# Reading a minibinder interface, mutant by mutant

The target is a DUF4404 domain-containing protein from Herbaspirillum. Its binding site is mostly helical, with leucine, isoleucine and methionine side chains set among polar and charged ones.

Target sequence: MSDPILRQDDSHHVRLKQILAELELELQNIPVDSPEARTLKNDFAVLKGHLNTPEVEAGVLREHIGKTQNSAMNLMDSVEGAILKDSPYVAELGRILGMI

The starting minibinder, 94 residues long: PSIDEKIRKIASPAEELAEDIAKLAGKKFRLVVYFKGGRWYAELYTELEGSLVDQAKRFVEKVNNTSNKIMALWYLIMILFDLFKIYKLLIEQQ

All structures and binding effects here are computed, and none has been tested experimentally. Mutations are always in the binder, and target residues are marked as such. Each mutant is built on and compared with the current lead, initially the starting design.

## Helix 3 and its neighbors

Problem: Trp74, in binder helix 3, lies against target Phe44 and Met76. What does W74M do?

Solution: Predicted affinity decreases. Methionine keeps target Met76 but loses target Phe44, suggesting that this pose benefits from the reach of the large ring.

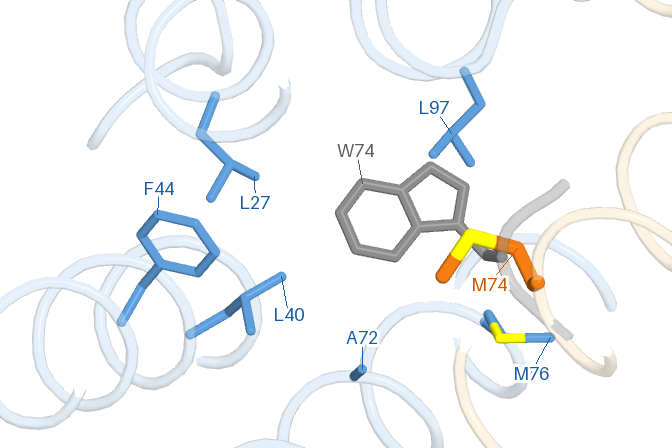
W74M, with the old side chain gray, the new one orange, and target residues, including Phe44 and Met76, blue. These views use one predicted model apiece and draw its polar contacts as dashes; the description keeps to bonds found in a majority of the models.

Problem: Along helix 3, Ile70 touches target Gly94 and Met99, while Tyr75 and Lys85 hydrogen-bond to target Glu80 and Gln69, respectively. How does I70T+Y75L+K85R fare?

Solution: It is a far poorer predicted binder. The pose shifts, Thr70 and Leu75 lack steady partners, and Arg85 only grazes target Gln69. Losing the tyrosine hydroxyl may contribute, but no mutation is isolated.

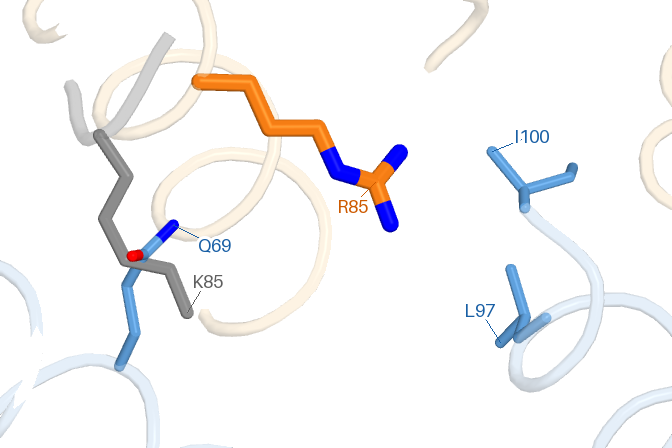
K85R near target Gln69, with the old binder laid onto the new pose.

Problem: Ile3 in helix 1 meets target Met99, Phe59 in helix 2 meets target Met73, and Tyr87 in helix 3 hydrogen-bonds to target Asp10. What follows from I3F+F59I+Y87N?

Solution: The combination is expected to hurt. Phe3 finds target Gly98, but Ile59 and Asn87 hardly reach the target. The lost aromatic contacts probably outweigh gains elsewhere.

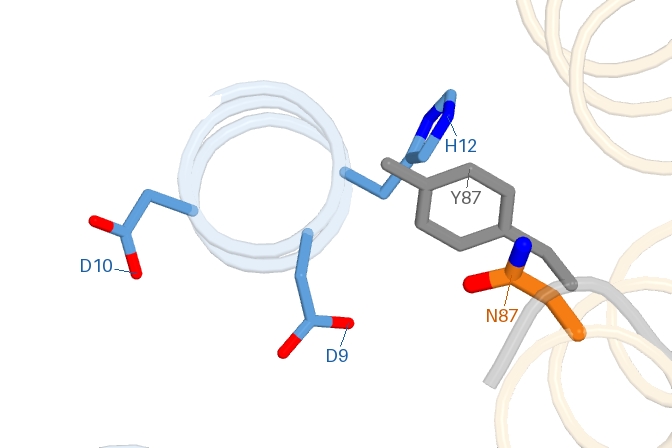
Y87N beside target Asp9, Asp10 and His12.

Problem: Glu16 in helix 1 forms a salt bridge with target Arg15, Trp74 touches target Phe44 and Met76, and Tyr87 touches target Asp10 and His12. What about E16S+W74V+Y87L?

Solution: Predicted affinity decreases sharply. The model cannot place this mutant reliably, so its contacts are unknown. Removing a charge and both rings may leave too little to hold it.

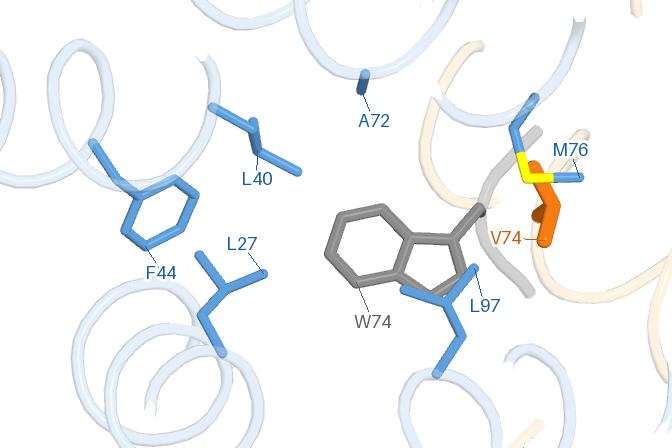
W74V with target Leu27, Phe44 and Met76.

Problem: Lys85 rests on target Arg62 and Ile65 and hydrogen-bonds to target Gln69. Does K85N help or hurt?

Solution: It is predicted to improve binding and becomes the current lead. Asn85 keeps the packing without the hydrogen bond. Binder Gln55 now bonds to target Gln69, and binder Lys62 and Tyr75 reach target Met73, so the benefit may be indirect.

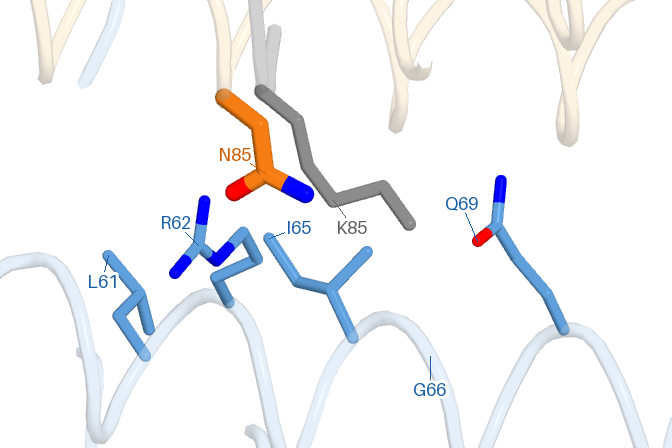
K85N among target Arg62, Ile65 and Gln69.

## The hydrophobic face and its polar borders

Problem: In helix 2, Leu52 has no steady target partner and Phe59 touches target Met73. In helix 3, Ile77 touches target Leu23. What does L52M+F59E+I77G do?

Solution: It is predicted to be very harmful, and no reliable pose emerges. Plausibly, glutamate suits a methionine neighbor poorly, while glycine removes packing and loosens the helix.

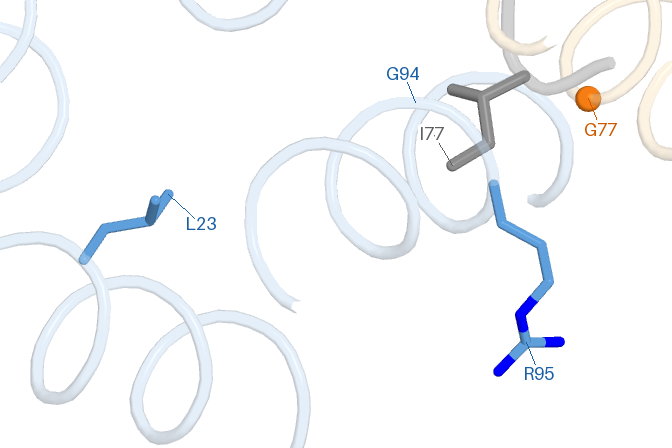
I77G with target Leu23, Gly94 and Arg95.

Problem: Leu17 in helix 1 contacts target His12. In helix 3, Ile70 now contacts target Leu97 and Gly98, and Met71 contacts target Met76 and Met99. How does L17Y+I70L+M71Y compare?

Solution: This mutant is a poorer predicted binder. Both new tyrosines hydrogen-bond to the target backbone and Leu70 retains target Leu97, but Tyr87 loses target Asp10. The contacts do not clearly explain the decline.

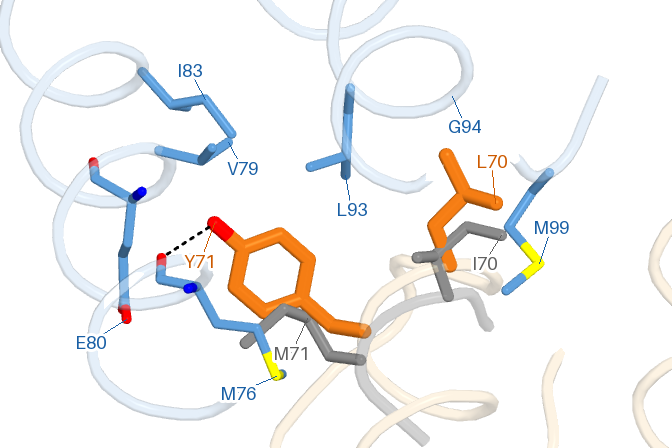
M71Y+I70L near target Met76, Glu80 and Gly94.

Problem: Leu52 lacks a steady contact, Trp74 meets target Phe44, Ala72 and Met76, and Phe81, midway along helix 3, nestles among target Leu16, Leu20, Ile65, Thr68 and Gln69. What comes of L52A+W74A+F81I?

Solution: It is expected to hurt badly. Ala74 keeps only target Met76, and Ile81 only target Ile65. The smaller side chains likely leave hydrophobic space unfilled.

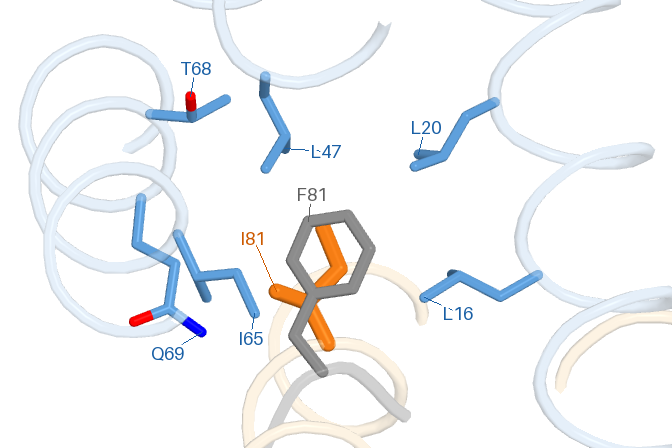
F81I among target Leu16, Leu20 and Ile65.

Problem: Asp20 in helix 1 hydrogen-bonds to target His12, Lys62 in helix 2 touches target Met73, and Asp82 in helix 3 hydrogen-bonds to target Gln69. What about D20P+K62A+D82S?

Solution: The set is predicted to impair binding severely. The binder docks differently, with Pro20 disengaged, Ala62 on target Tyr89 and Ser82 on target Leu23. Proline, which cannot donate a backbone hydrogen bond, may distort helix 1.

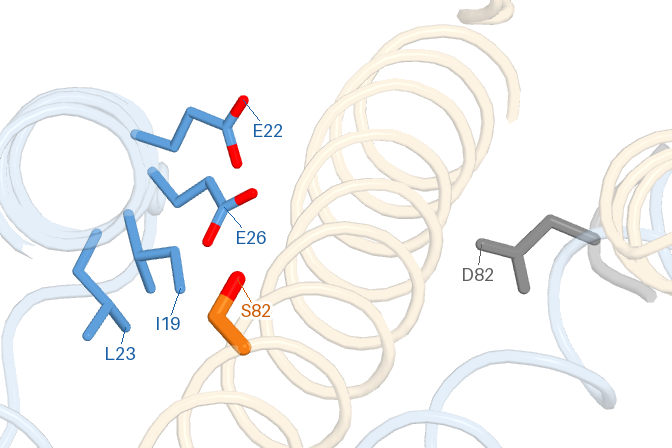
D82S near target Ile19 and Leu23, with the old binder superimposed on the new pose.

## Helix 1 and the ends of helix 3

Problem: Lys6 in helix 1 pairs with target Glu26. In helix 3, Phe84 touches target His12, His13, Leu16, Leu61 and Ile65, and Asn85 touches target Arg62 and Ile65. How does K6R+F84M+N85R fare?

Solution: Predicted affinity increases, making this the current lead. In a shifted pose, Arg6 keeps the salt bridge and adds target Asn29, Met84 settles among target Leu16, Ile19, Leu20 and Ile65, and Arg85 hydrogen-bonds to target Gln69. Flexible methionine may suit this aliphatic patch, though the mutations cannot be credited separately. Arg85 also appears in a much poorer mutant above, so context seems to matter.

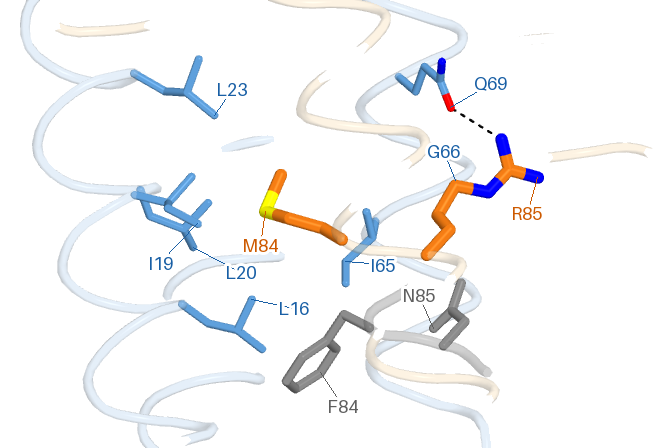
F84M+N85R with target Leu16, Ile19, Ile65 and Gln69.

Problem: Asp20 now forms a salt bridge with target Arg15, and Met71 touches target Glu80 and Ile83. Lys88, late in helix 3, lies along target Leu16, Leu61 and Arg62 and pairs with target Glu55. What does D20G+M71Q+K88L do?

Solution: It is expected to help, and all three mutations carry forward. Gly20 scarcely reaches target Arg15, Gln71 meets target Leu84, and Leu88 keeps the lysine's packing while adding target Ala58. Binder Glu92 also loses a like-charge encounter with target Glu55. That relief and a better nonpolar fit may outweigh the lost salt bridges.

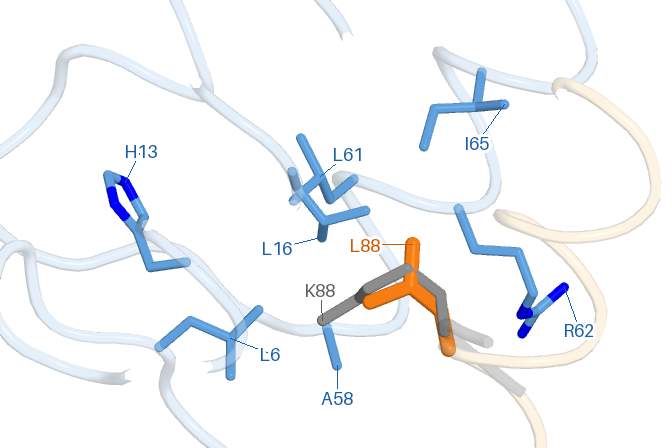
K88L among target Leu16, Ala58, Leu61 and Arg62.

## Aromatic and polar contacts along helix 3

Problem: Tyr87 now hydrogen-bonds to target His12 and leans on target His12, Arg15 and Leu16. What happens with Y87F?

Solution: Predicted affinity holds about steady, and the current lead stays. Phe87 still lies against target His12 and Arg15, suggesting that the hydroxyl is dispensable.

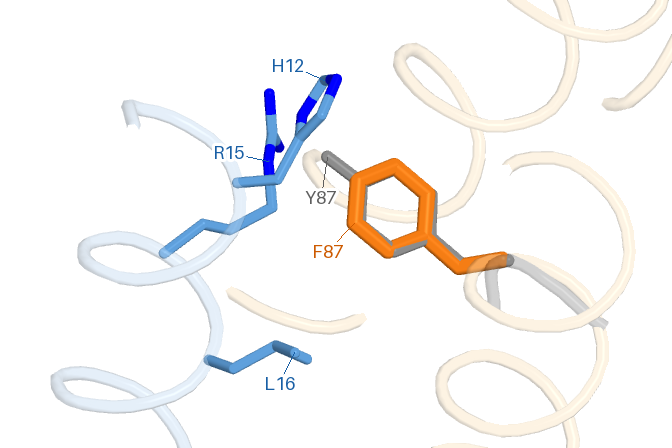
Y87F beside target His12, Arg15 and Leu16.

Problem: Trp74 now contacts target Ile30, Met76 and Leu84. How does W74L compare?

Solution: It is predicted to be harmless but is not kept. Leu74 touches only target Met76. Methionine did likewise and fared worse, so either leucine fits better or the ring matters less in the shifted pose.

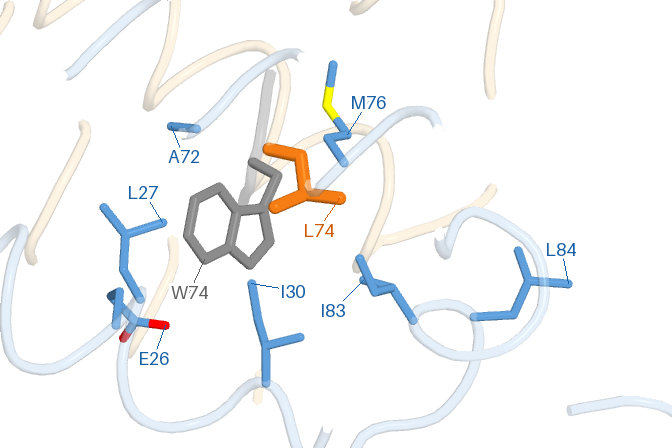
W74L with target Ile30, Met76 and Leu84.

Problem: Gly20 grazes target Arg15, Ile70 touches target Leu84, and Arg85 lies along target Arg62, Ile65 and Gly66 while bonding to target Gln69. What about G20D+I70E+R85Q?

Solution: Predicted binding changes little, leaving the current lead in place. Asp20 restores its salt bridge to target Arg15, Glu70 makes only glancing contacts, and Gln85 preserves the bond to target Gln69. The effects may be small or may cancel.

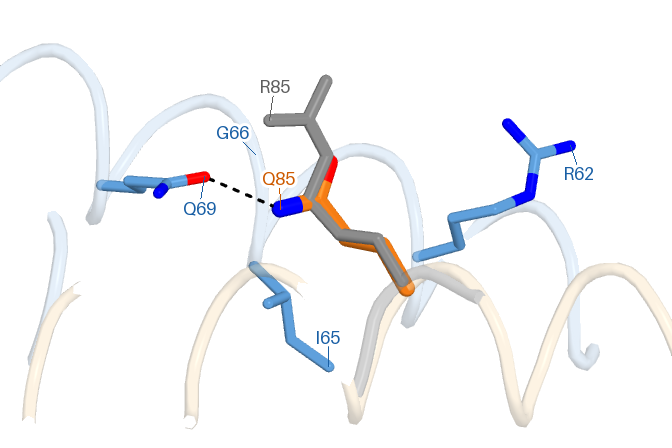
R85Q near target Arg62, Ile65 and Gln69.

Problem: Asp82 hydrogen-bonds to target Gln69. What does D82I do?

Solution: The mutation is expected to be neutral and is not adopted. Ile82 only brushes target Gln69, but binder Gln55 picks up a hydrogen bond to it, perhaps compensating.

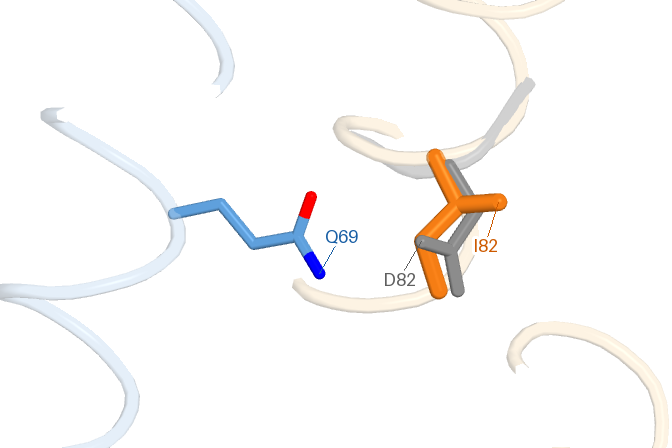
D82I beside target Gln69.

Problem: Ile70 rests against target Leu84. How does I70E fare alone?

Solution: This is about as good a predicted binder, and the current lead stands. Glu70 has no steady partner, so the isoleucine contact probably contributes little in this pose.

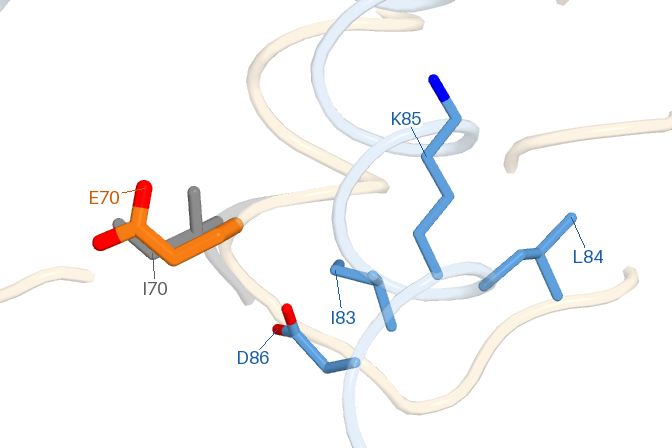
I70E near target Ile83, Leu84 and Lys85.

## What this target wants

The best design overall carries K6R+D20G+M71Q+F84M+K85R+K88L relative to the start. It is a far better predicted binder, with a confidently modeled interface.

Its sequence: PSIDERIRKIASPAEELAEGIAKLAGKKFRLVVYFKGGRWYAELYTELEGSLVDQAKRFVEKVNNTSNKIQALWYLIMILFDLMRIYLLLIEQQ

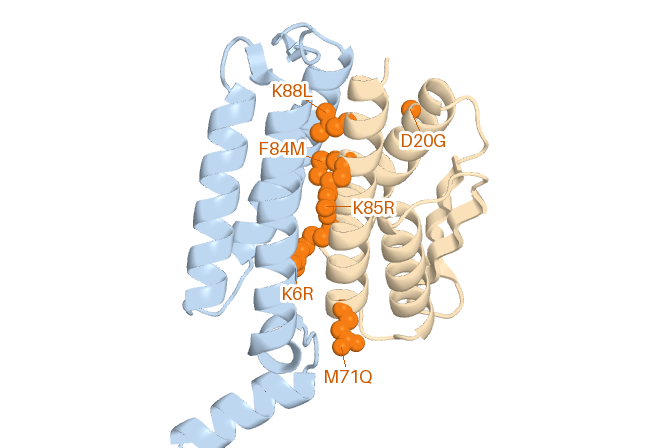
The whole final complex, with the target pale blue, the binder pale orange and side chains that differ from the start as orange spheres.

The predictions favor a hydrophobic face on helix 3. Ile77, Leu80 and Phe81 gather around target Leu23, Met78 covers target Ala72, Met73 and Met76, and the nonaromatic Met84 and Leu88 meet around target Leu16. Position 74 accepts tryptophan or leucine in the final pose, and position 87 accepts tyrosine or phenylalanine.

Around this face, the favored design sets Phe59 on target Met73, pairs Arg6 with target Glu26 and Glu92 with target Arg62, and hydrogen-bonds Tyr75 to target Glu80. Position 85 appears to suit a polar side chain that also lies against target Ile65, while positions 70 and 82 tolerate very different chemistry.

The predictions disfavor combinations that strip away aromatic packing, as at positions 59, 75 and 81, or that put glycine at 77 or proline at 20. These warnings come from grouped mutations, so each one's share remains uncertain.